# Fitting a helical minibinder to a basic patch on a primase/polymerase

Arginine and lysine pose a double problem for a binder: their tips are charged and well hydrated, while their stems offer greasy surface for packing. The site studied here mixes them with tyrosines and glycines across strands and loops. It belongs to a DNA primase/polymerase bifunctional N-terminal domain-containing protein from Corynebacterium.

Target sequence, possibly a single domain: MTQTARWARADKKKPITPTGRPASSTDNSTWSRYRDVQQGAGDGYGVMLGGGLGCYDLDHCIDDGVVASWAVEFIGEIPEEIVFMERSVSGTGIHVFVEADETPGYRRGKVERYSRGRFIRVTGVRLEV

Starting minibinder, 93 residues: NKKLKEVKKKYKELKKKMKKKKEKYKNVKEVDEKTKKEIKKERSELYDELFYDFEDEIDEVVDDNEDLVDYLFNDLMGYFEGLFDMYEELFNQ

Predicted complex (target, then binder):
């Protein structure tokens, strides 16, 4: 994950290069290496999905540090191999990064799943369920 | 309500825009490097409209309209993914 150029700085939710120019989750010529996004323009950094990396975005599933039972159940039923999990920027959601084939993204209630063409702002606030 | 009507209007506009892009390239076999750059820009602009503009619109109505929002977003996403695949075929000869 950190060994390929699939990273960008972030201006809120939007990807940018370390020098502040626009980056695109659908144009890998705009992506940066992990080491190049630890500092630079914007207020954070994130990862571009695709090429075997996907993410489930579970919304509003952490309340006062407690992970909701529906989210624990959902994560336990994820068929893909989990790479790592973290709290979202808001602190109330969970990003579950997975090894995944590229398929169309979708939304179902509080869960979104993407496996290409999307930038996910990363927090590094790891968690386990 | 007024916000829900705006969401439905944005959905229709974005879907129509994507259909126009699909028609533009449906019979094209290969593209040169200049056109590849234009397509990447078009794809990035469509992505921004879907994931930043449209998502902002639905945030105001999703709590009361979860099923409709899911339908509209998934329909647009499916169409966008079809365009993405078509563009990738053009890039790879």
């Amino acid at each position: 994950m950190t060994q390929t150029a699939r990273w960008a700085r972030a201006d809120k939710k939007k990807p940018i290069t370390p020098t502040g120019r626009p980056a695109s989750s659908t144009d890998n010529s705009t992506w940066s290496r992990y080491r190049d996004v630890q500092q630079g323009a914007g207020d954070g950094y994130g990862v571009m999905l695709g090429g075997g990396l996907g993410c489930y975005d579970l919304d509003h599933c952490i309340d006062d540090g407690v992970v909701a039972s529906w989210a624990v159940e959902f994560i336990g039923e994820i068929p893909e191999e989990i790479v790592f999990m973290e709290r979202s920027v808001s602190g109330t959601g969970i990003h579950v990064f997975v090894e995944a084939d590229e398929t169309p993204g979708y939304r179902r209630g509080k869960v979104e799943r993407y496996s290409r063409g999307r930038f996910i702002r990363v927090t590094g606030v790891r968690l386990e369920v | 309500n007024k916000k829900l009507k705006e969401v439905k209007k944005k959905y229709k506009e974005l879907k129509k825009k994507m259909k126009k892009k699909k028609e533009k390239y449906k019979n094209v076999k290969e593209v040169d490097e200049k056109t590849k750059k234009e397509i990447k820009k078009e794809r990035s602009e469509l992505y921004d409209e879907l994931f930043y503009d449209f998502e902002d619109e639905i945030d105001e109505v999703v709590d009361d309209n979860e099923d409709l929002v899911d339908y509209l977003f998934n329909d647009l996403m499916g169409y966008f993914e079809g365009l993405f695949d078509m563009y990738e075929e053009l890039f790879n000869q």

All structures are computed, and every verdict on binding comes from those models rather than from measurement. Each variant is built from the best design so far and compared with it. Substitutions are always in the binder.

## Helix 3 and the target's strands

Binder Asn74 packs against the target's Tyr106 and hydrogen-bonds to the backbone of Arg107. Judge the asparagine 74 to aspartate variant: does predicted binding drop?

Yes, it drops, and the model cannot place the binder confidently. Aspartate is similar in size but lacks the amide's hydrogen-bond donor, which the target backbone may need.

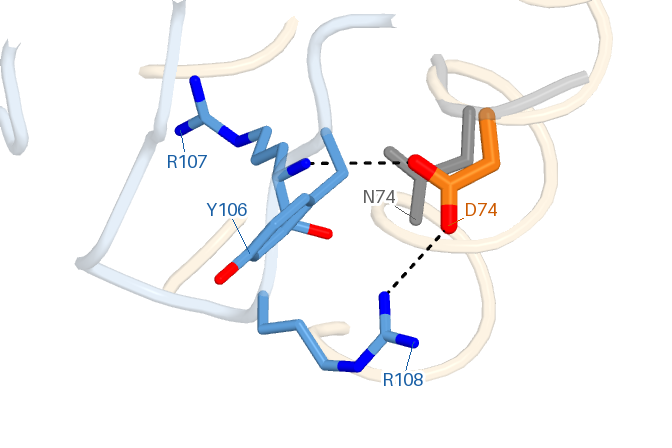
Asparagine 74 to aspartate beside target Tyr106, Arg107 and Arg108, with the old side chain gray, the new one orange and target residues blue. Throughout, dashed lines are the polar contacts of just the one model drawn; the text counts only contacts that most of the models share.

Binder Phe51 rests on the target's Tyr114 and Arg118, Asn74 meets Tyr106 and Arg107, and Glu81 touches Pro104 while pairing with Arg116. Does combining phenylalanine 51 to tyrosine, asparagine 74 to glycine and glutamate 81 to asparagine weaken binding?

Yes, in the prediction it does, leaving no reliable pose. The amide at 74 and the charge at 81 vanish together, so no single substitution can be blamed.

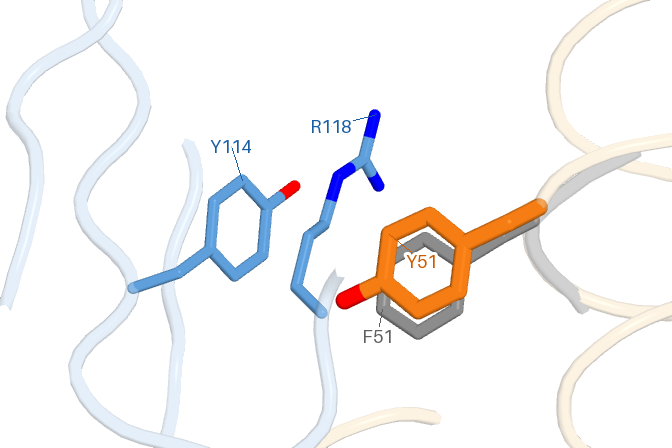
Phenylalanine 51 to tyrosine near target Tyr114 and Arg118, with the variant laid onto the earlier design's pose.

Binder Phe80 only grazes the target's Thr26. How does phenylalanine 80 to tyrosine look for binding?

Unremarkable, with predicted binding about the same. Tyr80 still just brushes Thr26, and its hydroxyl finds no steady partner. Some contacts shift elsewhere, but the substitution is not kept.

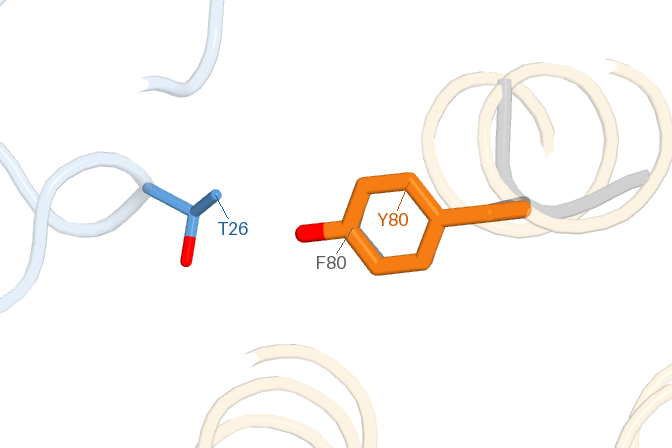
Phenylalanine 80 to tyrosine beside target Thr26.

Binder Glu81 packs on the target's Pro104 and forms a salt bridge with Arg116. With glutamate 81 to aspartate, does modelled binding drop?

No, it climbs, and this becomes the best design so far. Asp81 keeps both interactions, and its own backbone now hydrogen-bonds to Arg116. A shorter side chain with the same charge may let the helix settle closer.

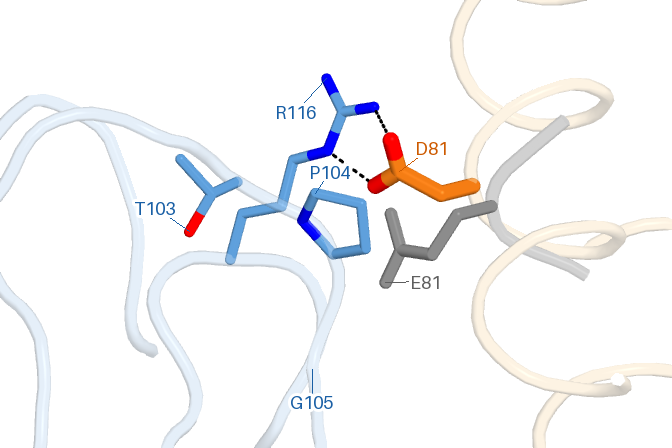
Glutamate 81 to aspartate near target Pro104, Gly105 and Arg116.

Binder Asp70 packs against the target's Arg107 and Arg108, forms a salt bridge with Arg107 and hydrogen-bonds to the Gly109 backbone. Phe73 lies on Arg107 and Tyr114, while Asp81 engages Pro104 and Arg116. Do aspartate 70 to leucine, phenylalanine 73 to tyrosine and aspartate 81 to glutamine together weaken binding?

Yes, predicted binding falls sharply, and the binder's placement becomes uncertain. Removing acids that pair with arginines is a plausible cause, though the three effects cannot be separated.

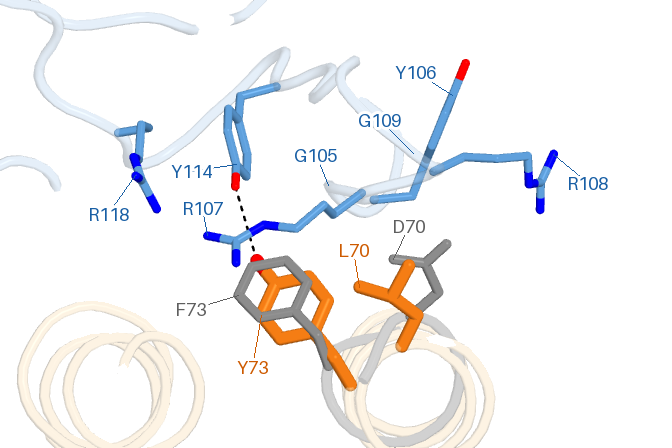
Aspartate 70 to leucine and phenylalanine 73 to tyrosine near target Arg107, Arg108, Gly109 and Tyr114.

## Around the target's lysines and arginines

Binder Asp48, on helix 2, has no lasting contact with the target. How does aspartate 48 to tyrosine look for binding?

Unremarkable: computed binding is essentially unchanged, and the variant is set aside. Tyr48 packs against the target's Lys14 and hydrogen-bonds to it, so a new contact does not guarantee a gain.

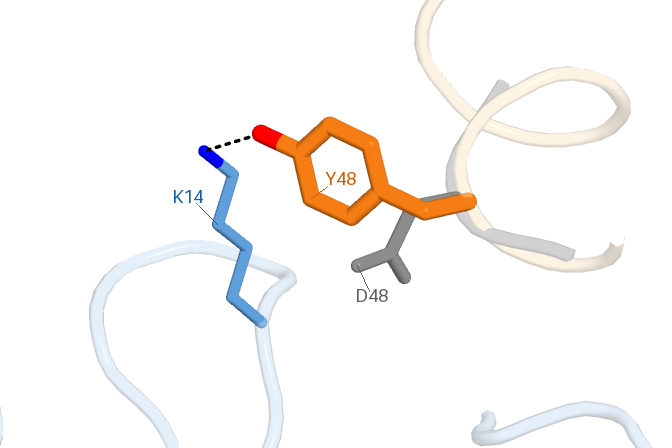
Aspartate 48 to tyrosine beside target Lys14.

Binder Asp70 sits against the target's Arg107, Arg108 and Gly109. Judge aspartate 70 to tryptophan on its own: does predicted binding drop?

Yes, steeply, and no dependable pose emerges. An indole can stack on arginine, but it probably cannot replace a compact carboxylate that provides both a salt bridge and a hydrogen bond to the target backbone.

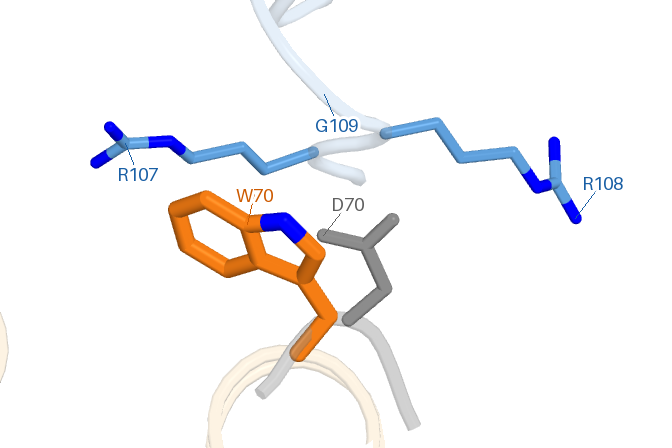
Aspartate 70 to tryptophan beside target Arg107, Arg108 and Gly109.

Binder Asp85 forms a salt bridge with the target's Arg116. Does aspartate 85 to arginine weaken binding?

Yes, the model says it does. Arg85 puts a positive charge close to Arg116, likely turning attraction into repulsion. Binder Tyr47 gains a hydrogen bond to the target's Phe119 backbone, but Ser44 loses its bonds to target Ser24 and Thr26.

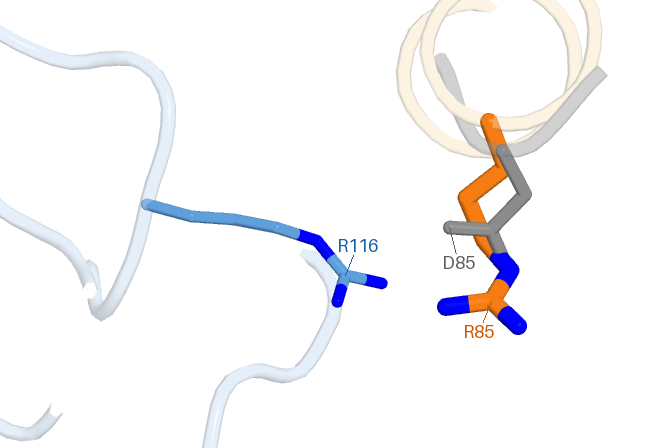
Aspartate 85 to arginine beside target Arg116.

Binder Arg43 packs on the target's Thr26 and bonds to its backbone, Phe51 covers Tyr114 and Arg118, and Val69 skims Arg107. How do arginine 43 to alanine, phenylalanine 51 to serine and valine 69 to proline look together?

Poor; predicted binding deteriorates. The binder shifts, Ala43 and Ser51 make no steady contact, and Pro69 still only skims Arg107. Lost packing could be responsible, as could proline disturbing helix 3.

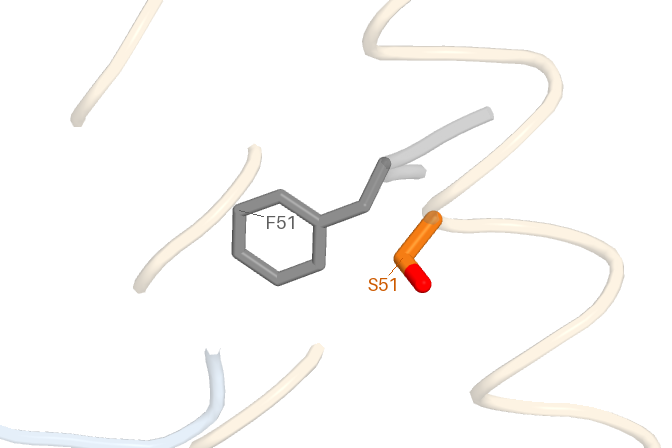
Phenylalanine 51 to serine, with the old binder laid onto the new pose and no target residue close enough to draw.

## Helix 2 and the target's loops

Binder Lys40 packs and forms a salt bridge with the target's Asp27, Asp48 has no steady partner, and Phe80 grazes Thr26. With lysine 40 to histidine, aspartate 48 to tyrosine and phenylalanine 80 to tyrosine, does modelled binding drop?

No, it climbs a long way, and all three are carried forward. His40 packs on Asp27 without the salt bridge, Tyr48 lies against Lys14, and Tyr80 hydrogen-bonds to the target's Gly117 backbone. Binder Tyr47 also bonds to the Phe119 backbone, and Phe84 reaches Gly117.

Each tyrosine made little difference alone in earlier designs, and the histidine has no separate test. The substitutions may cooperate to seat the binder better, but the credit belongs to the set.

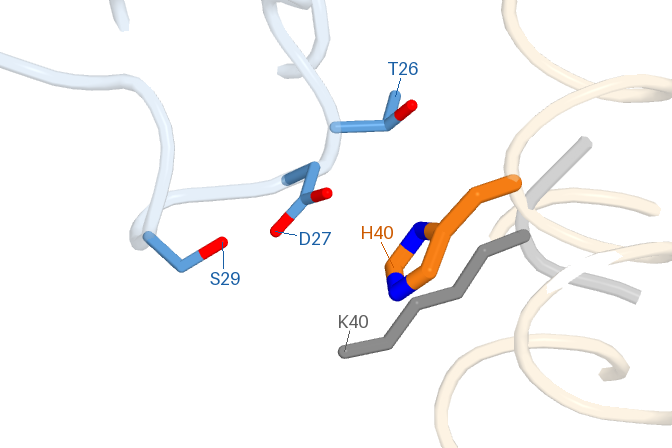
Lysine 40 to histidine near target Thr26, Asp27 and Ser29.

Binder Tyr52 packs against the target's Lys13. Does tyrosine 52 to valine weaken binding?

No, it is predicted to strengthen it, making this the best design so far. Val52 still touches Lys13, which now forms a salt bridge with binder Asp56, and binder Tyr47 gains packing on target Ser25. The smaller side chain may give the lysine room to reach the acid.

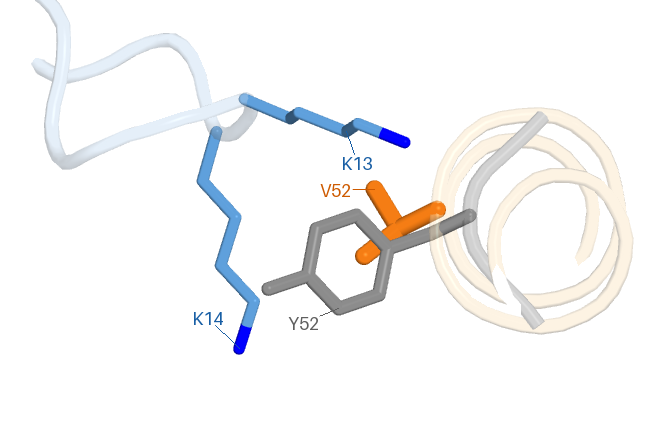
Tyrosine 52 to valine beside target Lys13 and Lys14.

Binder Asp59 makes only glancing contact with the target's Lys13. How does aspartate 59 to glutamine look for binding?

Unremarkable, with expected binding about level, so the aspartate stays. Gln59 merely brushes the target's own Asp59 and Arg107, suggesting that this position is peripheral.

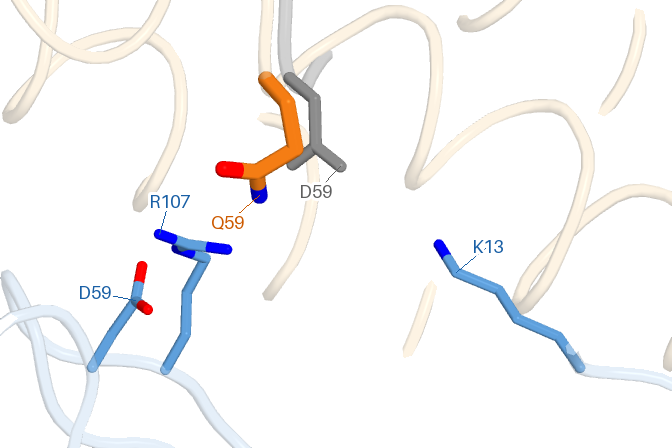
Binder aspartate 59 to glutamine near target Lys13, Asp59 and Arg107.

## The length of helix 3 and its neighbours

Binder Met77 lies on the target's Gly105 and Tyr114. Judge the methionine 77 to tryptophan variant: does predicted binding drop?

Yes, it drops heavily. Trp77 keeps that packing and adds a hydrogen bond to the Gly105 backbone, but binder Tyr80 loses its bond to Gly117 and Val69 leaves Arg107. The rigid ring may displace the helix where flexible methionine fits.

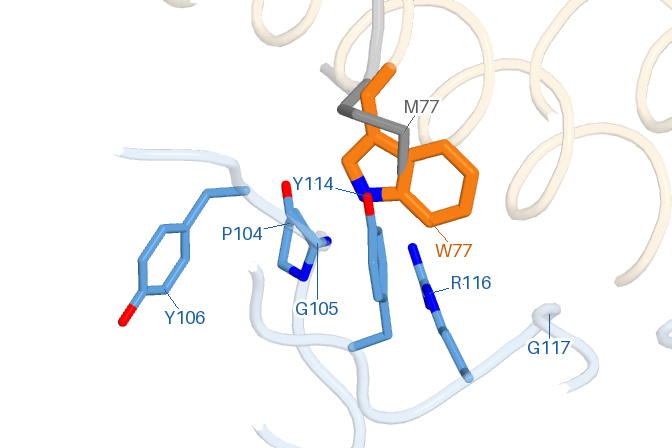
Methionine 77 to tryptophan near target Gly105, Tyr114 and Gly117.

Binder Asp70, Asn74 and Met77 follow the target's strand from Gly109 back to Gly105. Do aspartate 70 to phenylalanine, asparagine 74 to glutamate and methionine 77 to glutamate weaken binding?

Yes, severely in the prediction, with no trustworthy pose. The individual effects are unknown, but extra acids apparently cannot replace specific contacts, even on a basic surface.

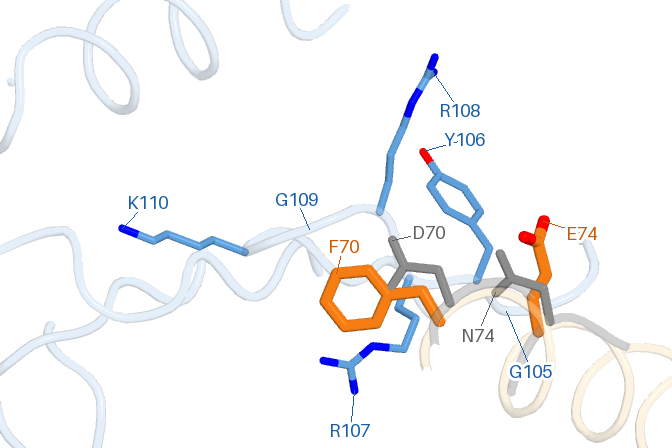
Aspartate 70 to phenylalanine and asparagine 74 to glutamate near target Tyr106, Arg107, Arg108 and Gly109, with the variant laid onto the earlier design's pose.

Binder Arg43 now packs on the target's Thr26 and Phe51 on Arg118, while Asp70 engages Arg107 through Gly109. How do arginine 43 to alanine, phenylalanine 51 to serine and aspartate 70 to phenylalanine look together?

Very poor; computed binding deteriorates greatly. Ala43 still touches Thr26, and Ser51 hydrogen-bonds to Arg118. Phe70 packs on Arg107, Arg108 and Gly109 but has neither the salt bridge nor the hydrogen bond. That fits the other results at position 70, although the accompanying substitutions may contribute.

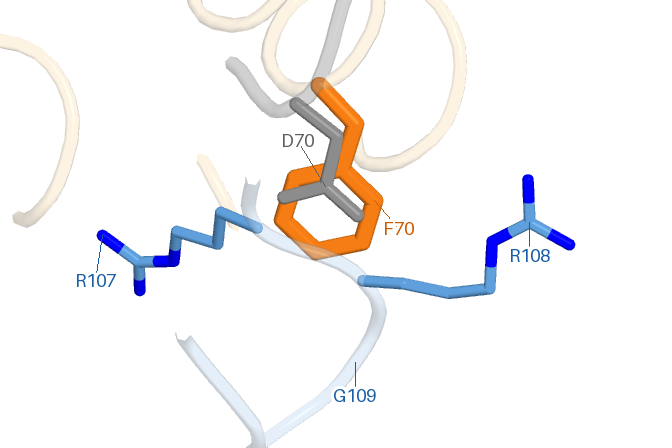
Aspartate 70 to phenylalanine beside target Arg107, Arg108 and Gly109.

Binder His40 touches the target's Asp27, Phe84 packs on Thr26, Arg116 and Gly117, and Asn92 has no steady partner. With histidine 40 to lysine, phenylalanine 84 to glutamate and asparagine 92 to glutamate, does predicted binding drop?

Yes, by a wide margin. Lys40 restores the salt bridge to Asp27, but Glu84 only grazes Thr26 and Arg116, and Glu92 stays out of contact. Binder Tyr80 and Asp81 lose hydrogen bonds to Gly117 and Arg116. Losing the ring at 84 is a likely contributor, though it is not isolated.

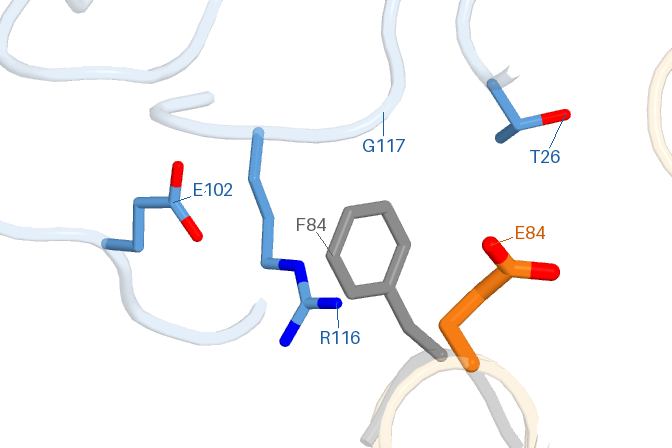
Phenylalanine 84 to glutamate near target Thr26, Arg116 and Gly117.

## What this target wants from a binder

The best design overall differs from the start at His40, Tyr48, Val52, Tyr80 and Asp81. It has a confidently modelled interface and far better predicted binding.

Final sequence: NKKLKEVKKKYKELKKKMKKKKEKYKNVKEVDEKTKKEIHKERSELYYELFVDFEDEIDEVVDDNEDLVDYLFNDLMGYYDGLFDMYEELFNQ

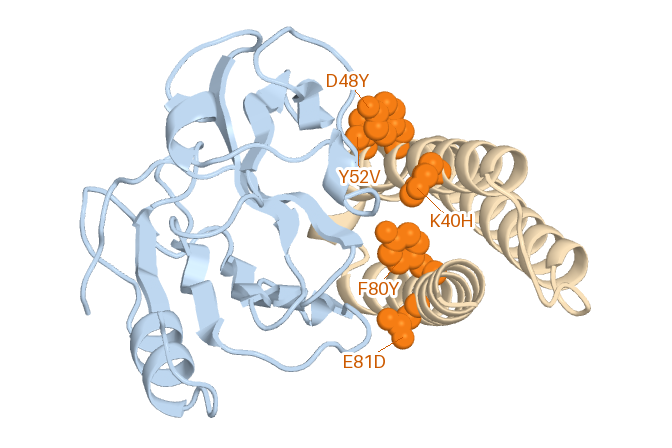
The final complex, with the target pale blue, the binder pale orange and side chains that differ from the start as orange spheres.

On helix 3, the predictions favor precisely placed polar groups: aspartate at 70 for the target's Arg107 and Gly109, asparagine at 74 for the Arg107 backbone, and aspartates at 81 and 85 for Arg116. Flexible Met77 covers Gly105 and Tyr114 between them. Phe73 and Phe84 supply aromatic packing against arginines, though neither is tested alone.

On helix 2, the models favor compact valine at 52 beside the target's Lys13, with Asp56 pairing with that lysine. Tyr47, Phe51 and Glu55 gather around target Arg118. His40 and Tyr48, together with Tyr80 on helix 3, are supported as a group.

The predictions argue against bulky hydrophobic replacements at 70, an acid at 74, tryptophan at 77 and positive charge at 85. Variants that strip the rings from 51 or 84 also fare poorly, always alongside other substitutions.